Scientist: The target is a DUF4878 domain-containing protein from Oceanispirochaeta: MKKITPVYWMMILIFAFFSCKTVEPVAEEQTVQVEPAEEDIKSVEEPLVAEKTVEEEVIVNNETGFAVSAALYEQTFNEMKELIENLNEIISDENYDKWKLFLSDNYIQTYNDKEKLKQISEQSEILADNNIVLGTLKDYFEWVVVPSRSKAVLDDIVFMDDNHITAYTLFREKRTILYELENVDGKWLISVW

The starting binder is a nanobody, numbered sequentially along its chain: QVQLVESGGGSVQAGGSLRLSCAASGSISSFQWLAWFRQAPGKGREGVAVINKLILYADAVKGRFTISQDNAKNTLYLQMNSLKPEDTAMYYCAAVTGYIDLSDVFEEDSYKYWGQGTQVTVSS

Here is the predicted structure of the unmutated complex.
Amino acid sequence: MKKITPVYWMMILIFAFFSCKTVEPVAEEQTVQVEPAEEDIKSVEEPLVAEKTVEEEVIVNNETGFAVSAALYEQTFNEMKELIENLNEIISDENYDKWKLFLSDNYIQTYNDKEKLKQISEQSEILADNNIVLGTLKDYFEWVVVPSRSKAVLDDIVFMDDNHITAYTLFREKRTILYELENVDGKWLISVW
Amino acid sequence: QVQLVESGGGSVQAGGSLRLSCAASGSISSFQWLAWFRQAPGKGREGVAVINKLILYADAVKGRFTISQDNAKNTLYLQMNSLKPEDTAMYYCAAVTGYIDLSDVFEEDSYKYWGQGTQVTVSS
Repeated sequence: MKKITPVYWMMILIFAFFSCKTVEPVAEEQTVQVEPAEEDIKSVEEPLVAEKTVEEEVIVNNETGFAVSAALYEQTFNEMKELIENLNEIISDENYDKWKLFLSDNYIQTYNDKEKLKQISEQSEILADNNIVLGTLKDYFEWVVVPSRSKAVLDDIVFMDDNHITAYTLFREKRTILYELENVDGKWLISVW
Repeated sequence: QVQLVESGGGSVQAGGSLRLSCAASGSISSFQWLAWFRQAPGKGREGVAVINKLILYADAVKGRFTISQDNAKNTLYLQMNSLKPEDTAMYYCAAVTGYIDLSDVFEEDSYKYWGQGTQVTVSS
């Protein structure tokens, strides 16, 4: 009880600093609900049910047509937000061993390959100009991941299918891929993109 | 909203030194990157030095300028030595949180929070 009070005051101070612009989570993806119904009508056969139908809000990937319910989208978004906040803490602590536990095998193979790492080192003007040559996955973590992703903010997710999600952030006002994620046996792992 | 306030600017002869300070109203350790930018008359703002785990400098100032931060004082510094007339500019403190691509750390559009600037004038 008493320990909570101090944390509460700290959160209040932070909230006060940007509260004026707190958009309610209008999460309104609102969306589609209105439209599709009208639209199209491939559901021409739906009248066969004759009774009212239960409408379900969906979020659709415009590139693939893959659809998820708005409820699943929101639940998964919150799950990804928590995952990314946990990764931020691990990355801010520069904890390579814990960070590595969130990587897919393909990610590890790709970014622990010396030829790939040499290519990255040479193609990055910043790394090259500062004589930083990556030789291991740990070097990639320290010199590329830590400086770019220790304070990441989730903006949106897009389902490619039930087991693959692209997580987006905003960078310079543009939606930018933050992570590709794949679900392996119930655990979301960072994959290659 | 974070506020950044620069100080320490002034006039100095070529070869001299100045130390700029940037006081932040919030914790500077919460930012992904902190930076000094400068804008000479009639020019765009250009990145001078940036700091995170990496410390990087524009070529024009390498070896002469040193960026540093004191998290306990919430202050970013720029030590400027061996000043040249071409260093004459308005100097700005900048910060960003969230993702930033390493290749863009010197781009002004990558930074969200800015100070009002402090003038540095280097006479021949």

Where do they meet?

Colleague: At target helices carrying Ile126 and Trp143, a loop running from Val146 to Ala152, and a patch around Phe171 and Arg172. All structures and binding effects here are computed predictions, not experimental findings. Each round is compared with the reference, the best design so far.

Scientist: Could Tyr99Asn/Ile100Val, in CDR3, cost the binder some of its grip?

Colleague: Yes, the predicted grip loosens sharply. Tyr99 lies against the target's Ser148, Arg149, Thr169, Phe171 and Leu178. Asparagine hydrogen-bonds to the target's loop backbone but gives up the last three, while Val100 only grazes the Phe171 that isoleucine rested on. Lost hydrophobic coverage is the likely cost, though the substitutions share the blame.

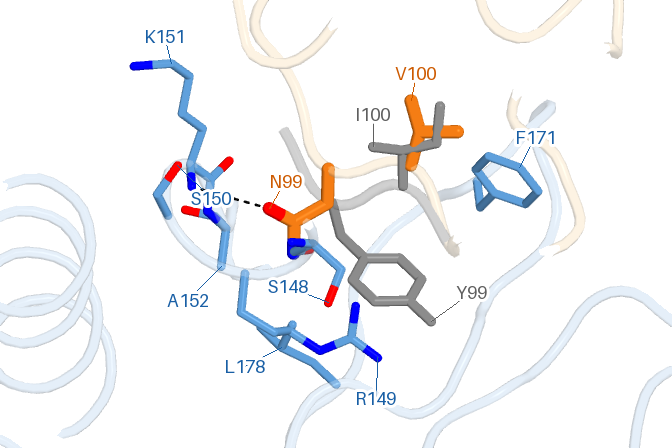
Tyr99Asn/Ile100Val near the target's Arg149, Lys151 and Phe171, with old side chains gray, new ones orange and target residues blue. Dashes in these pictures mark polar contacts in a single prediction; some don't hold up in repeat predictions, and the text doesn't count them.

Scientist: Suppose someone swapped in Gly98Pro. Would that be an upgrade?

Colleague: No, a predicted downgrade. The backbone hydrogen bond from CDR3's Gly98 to target Lys151 disappears, and neighboring Tyr99 and Ile100 lose contact with target Thr169 and Phe171, respectively. Rigid proline may distort a loop that needs glycine's freedom.

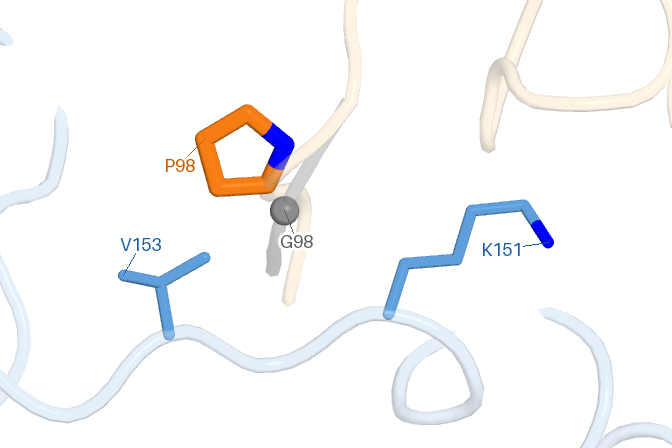
Gly98Pro beside the target's Lys151 and Val153.

Scientist: What would you anticipate from Thr97Gly/Gly98Ser?

Colleague: A decline in predicted binding. Position 97 only skims target Lys151 either way, while Ser98 loses the backbone bond and merely brushes target Lys151 and Val153. That fits a preference for glycine at 98, but removing the threonine could matter too.

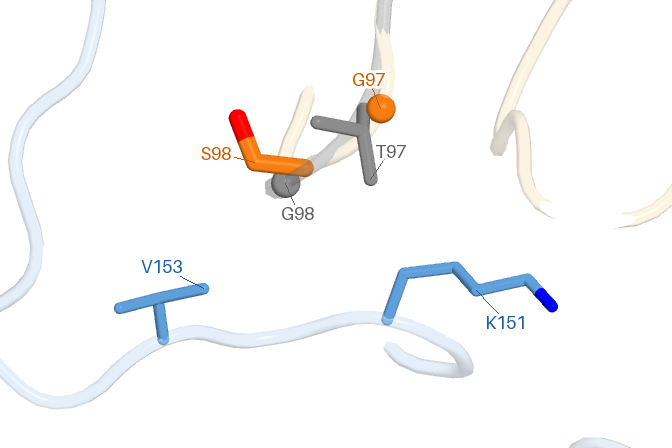
Thr97Gly/Gly98Ser beside the target's Lys151 and Val153.

Scientist: Is the Thr97Asp variant going to bind worse?

Colleague: No, it is predicted to bind better, and becomes the reference. Aspartate, like threonine, hardly reaches target Lys151, but farther along CDR3, Glu107 and Asp109 gain salt bridges to target Arg172. The benefit may be indirect, through the loop's placement. Gly98 loses its backbone bond here too, so that bond seems dispensable.

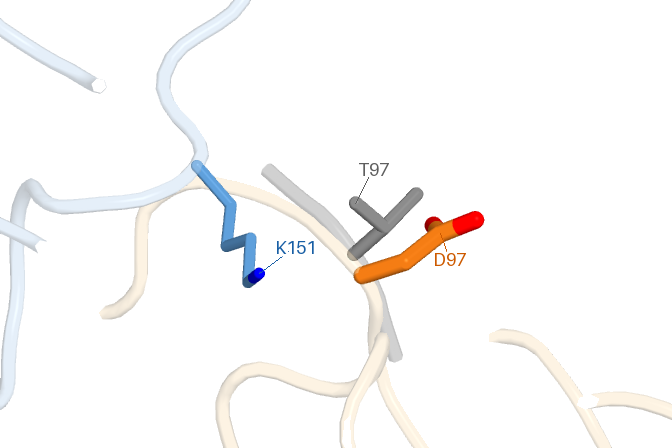
Thr97Asp near the target's Lys151.

Scientist: What is the impact of adding Asp104Leu/Phe106Met?

Colleague: Predicted binding strength increases, and both substitutions join Asp97 in the reference. In CDR3, Leu104 keeps aspartate's packing on target Phe171 and Arg172, although the salt bridges from positions 104 and 107 to that arginine go. Leucine plausibly suits an aromatic ring and arginine's hydrocarbon stem. Position 106 has no lasting contact before or after, but could still contribute.

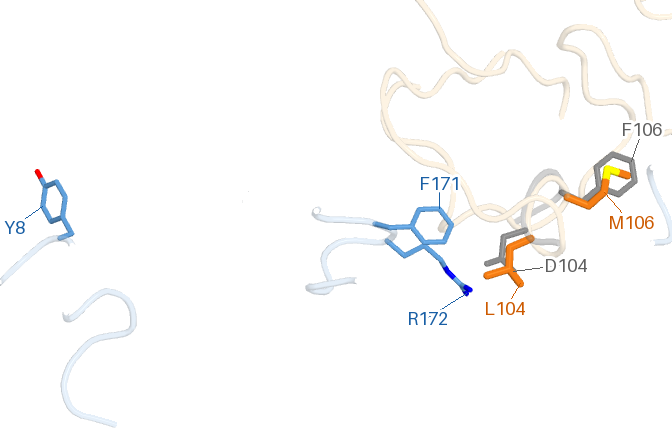
Asp104Leu/Phe106Met with the target's Tyr8, Phe171 and Arg172.

Scientist: How does binding shift, if at all, with Ile100Tyr/Ser110Trp?

Colleague: It shifts far downward in the prediction. Tyr100 keeps a backbone bond to target Ser148 but leaves Phe171. Trp110 extends serine's contact with Phe171 to target Lys174 and Thr176, yet the binder's Tyr99 and Asp101 both come off Phe171. Two bulky rings may crowd CDR3 out of its fit.

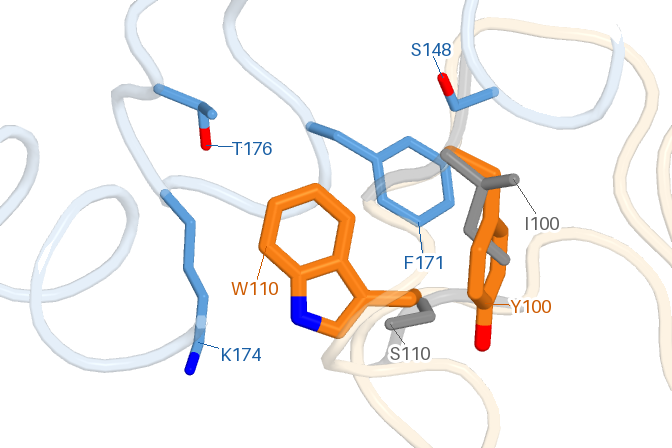
Ile100Tyr/Ser110Trp with the target's Ser148, Phe171, Lys174 and Thr176.

Scientist: Could Asp97Tyr/Leu102Ser weaken the binder's hold?

Colleague: Yes, the modelled hold loosens. CDR3's Leu102 rests on target Val144, Pro147 and Ser148, whereas serine makes no lasting contact. Tyr97 loses even aspartate's glancing touch on target Lys151. New polar contacts elsewhere apparently don't compensate. I suspect the missing leucine, but this round cannot separate the two.

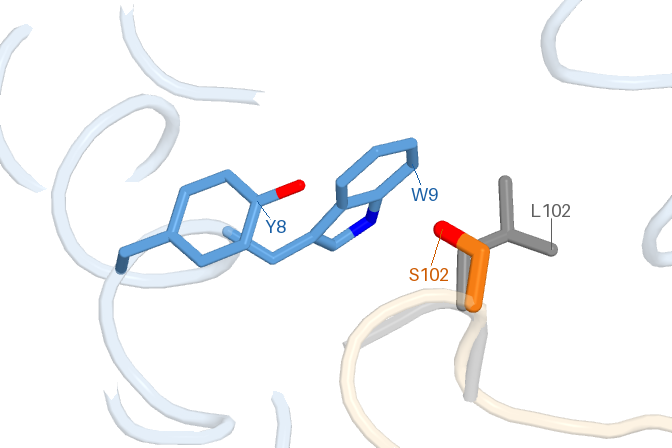
Leu102Ser with the target's Tyr8 and Trp9.

Scientist: Would Ile55Leu/Tyr99Asn be an upgrade?

Colleague: No, a large predicted downgrade. CDR2's position 55 keeps its backbone bond to target Asn130. Asn99 again finds hydrogen bonds to the target's loop while abandoning Thr169, Phe171 and Leu178, and the binder's Gln32 loses part of its hold on that loop. Both designs with Asn99 fall steeply, which implicates the tyrosine, though it never changes alone.

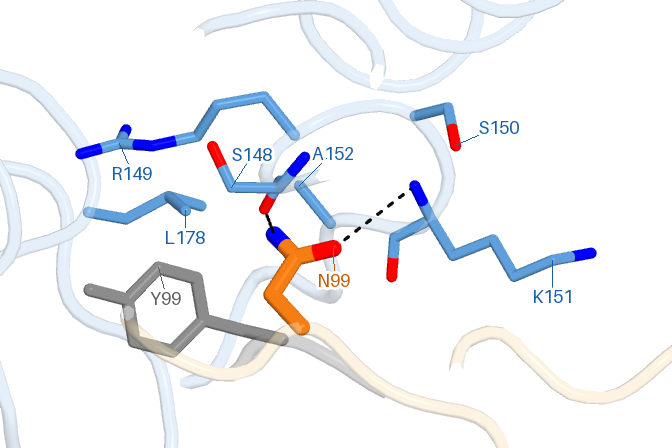
Tyr99Asn with the target's Ser148 to Ala152 and Leu178.

Scientist: If you tried Phe31Gly/Asp97Arg, what would you expect?

Colleague: Essentially no predicted change, so the reference stays. CDR1's position 31 only grazes the target with either residue. Arg97 puts a positive charge near target Lys151, and the binder's Gln32 loses bonds to the target's Val146 and Pro147 backbone. The contacts don't explain this tolerance, which argues against simple charge attraction as the reason for Asp97's benefit.

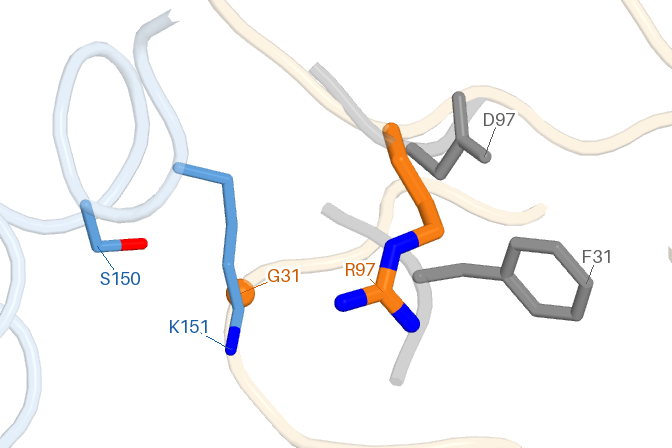
Phe31Gly/Asp97Arg beside the target's Ser150 and Lys151.

Scientist: Is Asn52Ser going to bind worse?

Colleague: No, about equally in the model. CDR2's Asn52 leans on target Pro147, and the shorter serine scarcely reaches it. That contact seems to contribute little.

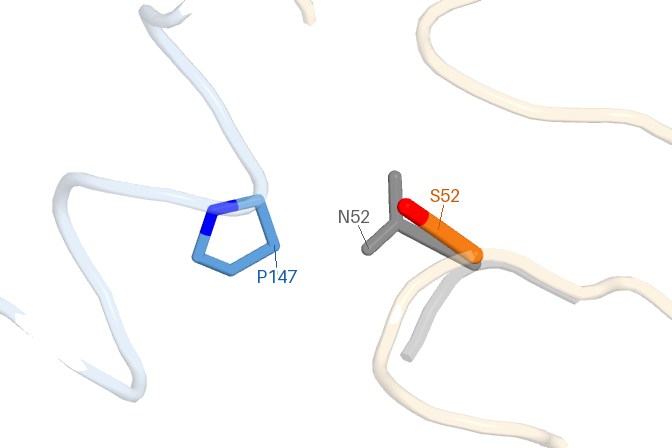
Asn52Ser beside the target's Pro147.

Scientist: What does Asp109Thr do to binding strength?

Colleague: Predicted strength is about unchanged. In CDR3, threonine replaces the salt bridge to target Arg172 with a hydrogen bond and still packs against it. A neutral polar partner appears sufficient.

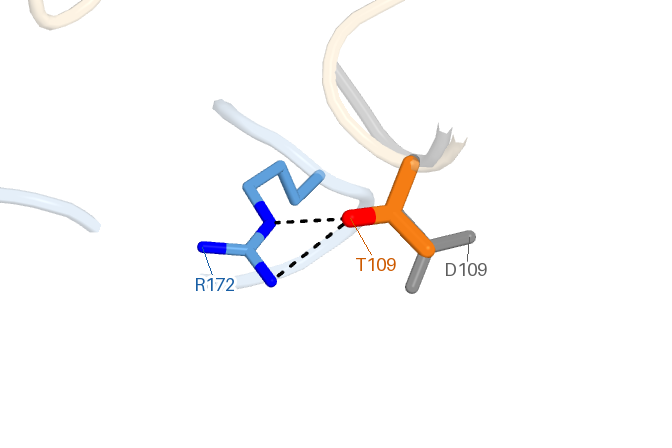
Asp109Thr beside the target's Arg172.

Scientist: Which way, if any, does binding move with Leu102Val/Leu104Phe?

Colleague: Downward, by prediction. Val102 retains target Pro147 but no longer reaches Val144 or Ser148. Phe104 meets target Phe171 and Arg172 just as leucine does. Valine's shorter reach is the more visible explanation, though the larger ring could also fit less well.

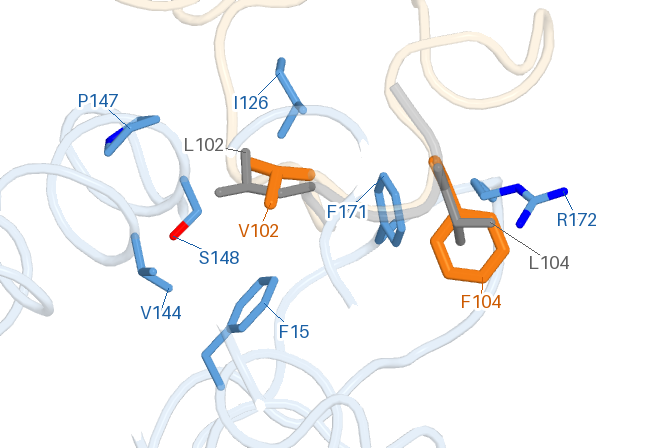
Leu102Val/Leu104Phe with the target's Val144, Pro147, Ser148, Phe171 and Arg172.

Scientist: Could Phe31Trp cost any grip?

Colleague: No, the predicted grip stays about as before. Phenylalanine only brushes target Lys151, and tryptophan finds no stable partner, although neighboring Gln32 gains contact with that lysine. Position 31 looks peripheral.

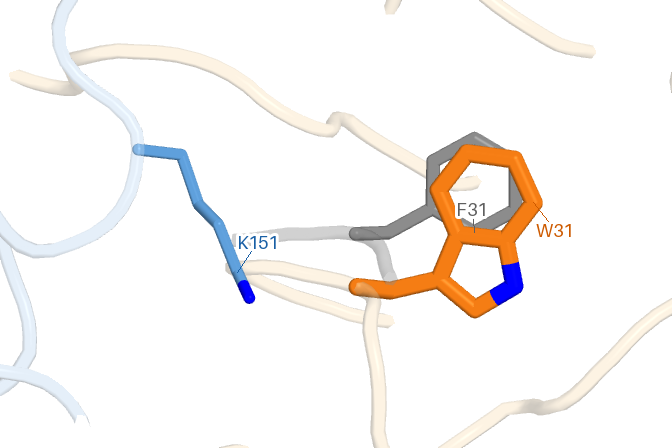
Phe31Trp near the target's Lys151.

Scientist: Suppose we put Leu54Tyr/Ile55Gln into CDR2. Is that an upgrade?

Colleague: No, more of a wash in the prediction. Tyr54 keeps leucine's contacts with target Ile126, Asn130 and Trp143, adds Leu127, Ile132 and Pro147, and hydrogen-bonds to the Trp143 backbone. Gln55 preserves the backbone bond to Asn130. Losses elsewhere may offset the gains, since the binder's Lys53 drops a bond to target Glu142 and Tyr99 leaves target Ser148.

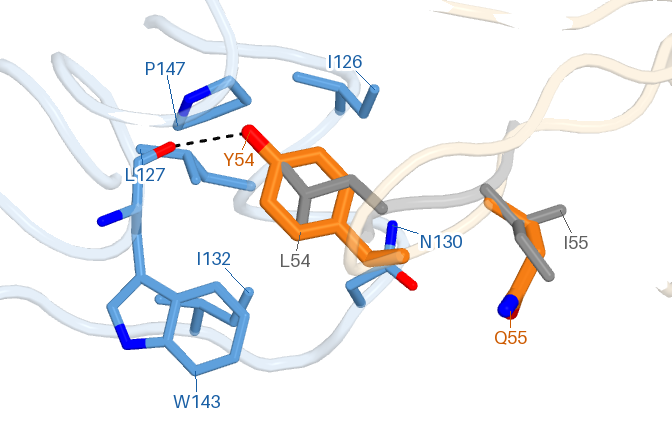
Leu54Tyr/Ile55Gln among the target's Ile126, Asn130, Trp143 and Pro147.

Scientist: What outcome would you anticipate for Val105Pro?

Colleague: A predicted decline. Both residues make only glancing contact with target Ile126, so the contacts don't explain it. Proline may restrict CDR3's backbone unfavorably.

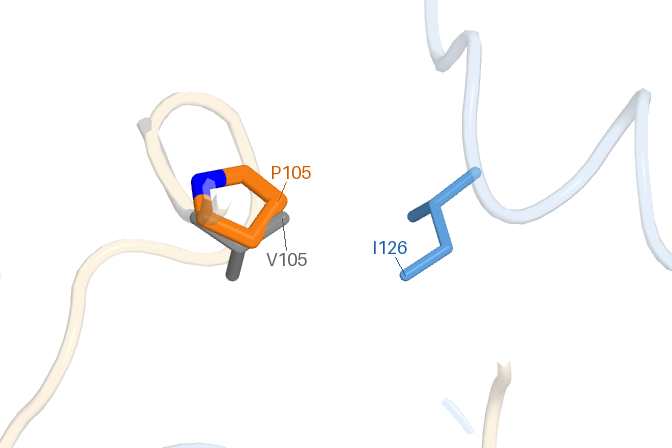
Val105Pro near the target's Ile126.

Scientist: Will the Ser110Asp variant bind worse?

Colleague: No, it is expected to bind about equally. This CDR3 position trades packing on target Phe171 for a salt bridge to target Lys174, while the binder's contacts around target Pro147 reshuffle. Gains and losses may cancel.

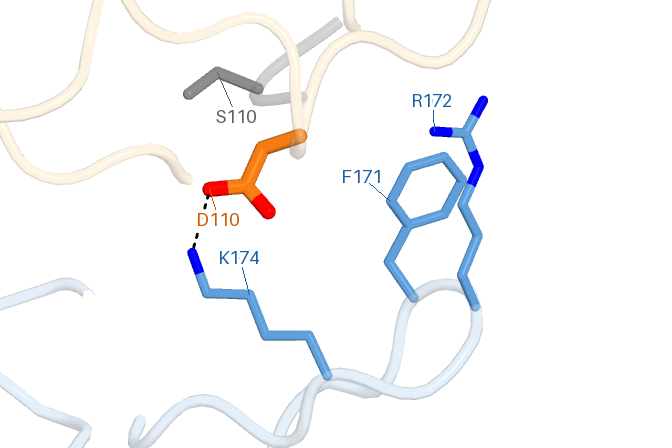
Ser110Asp with the target's Phe171, Arg172 and Lys174.

Scientist: And what is the impact of Leu102Ile?

Colleague: Computed binding strength is essentially unaffected. Isoleucine keeps target Val144, Pro147 and Ser148 and adds Ile126. Alongside the serine and valine designs, this suggests that position 102 needs a hydrophobic side chain of about leucine's size.

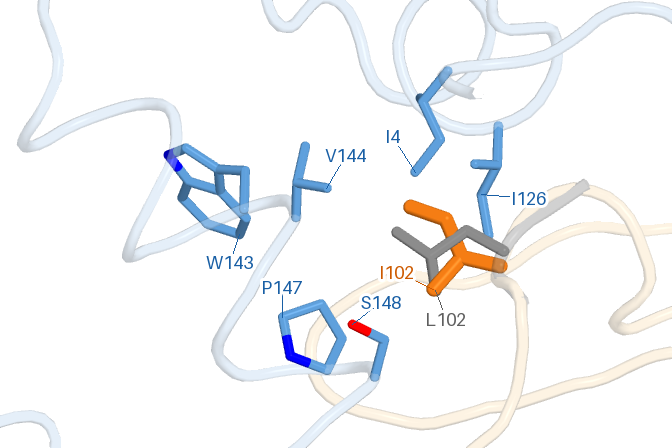
Leu102Ile with the target's Ile126, Val144, Pro147 and Ser148.

Scientist: Which design comes out best overall?

Colleague: The one carrying Thr97Asp/Asp104Leu/Phe106Met, predicted to bind far better than the start, with a confidently modelled interface: QVQLVESGGGSVQAGGSLRLSCAASGSISSFQWLAWFRQAPGKGREGVAVINKLILYADAVKGRFTISQDNAKNTLYLQMNSLKPEDTAMYYCAAVDGYIDLSLVMEEDSYKYWGQGTQVTVSS

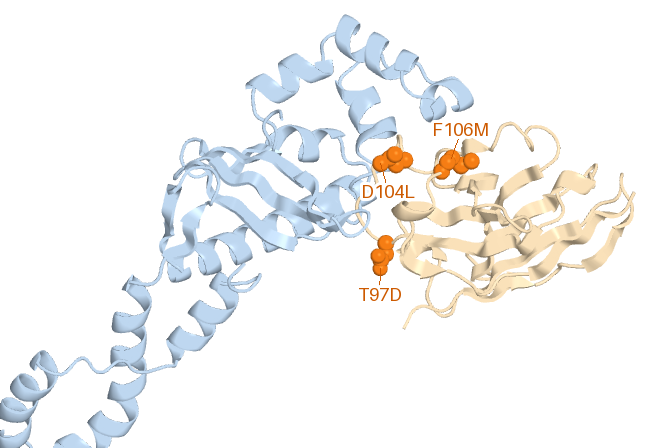
The final complex, with the target pale blue, the binder pale orange and side chains that differ from the start as orange spheres.

Scientist: So what does this target want from a binder?

Colleague: The predictions favor a CDR3 that covers the target's Phe171 region and neighboring loop with well-fitted, largely hydrophobic side chains: tyrosine at 99, isoleucine at 100, leucine or isoleucine at 102, and leucine at 104, which arrives together with Met106. They also favor glycine at 98 and, for unclear reasons, aspartate over threonine at 97. Position 109 can meet target Arg172 with aspartate or threonine.

Outside CDR3, the binder's Gln32 and Trp33 hydrogen-bond to the target's loop backbone, Lys53 pairs with target Glu94 and Glu142, and Leu54 and Leu56 cover target Ile126, though these contacts are mostly untested. Binder positions 31 and 52 appear tolerant.

The predictions argue against proline at 98 or 105, shrinking 99 or 102, and large rings at both 100 and 110. Extra hydrogen bonds or salt bridges do not appear to make up for lost hydrophobic packing.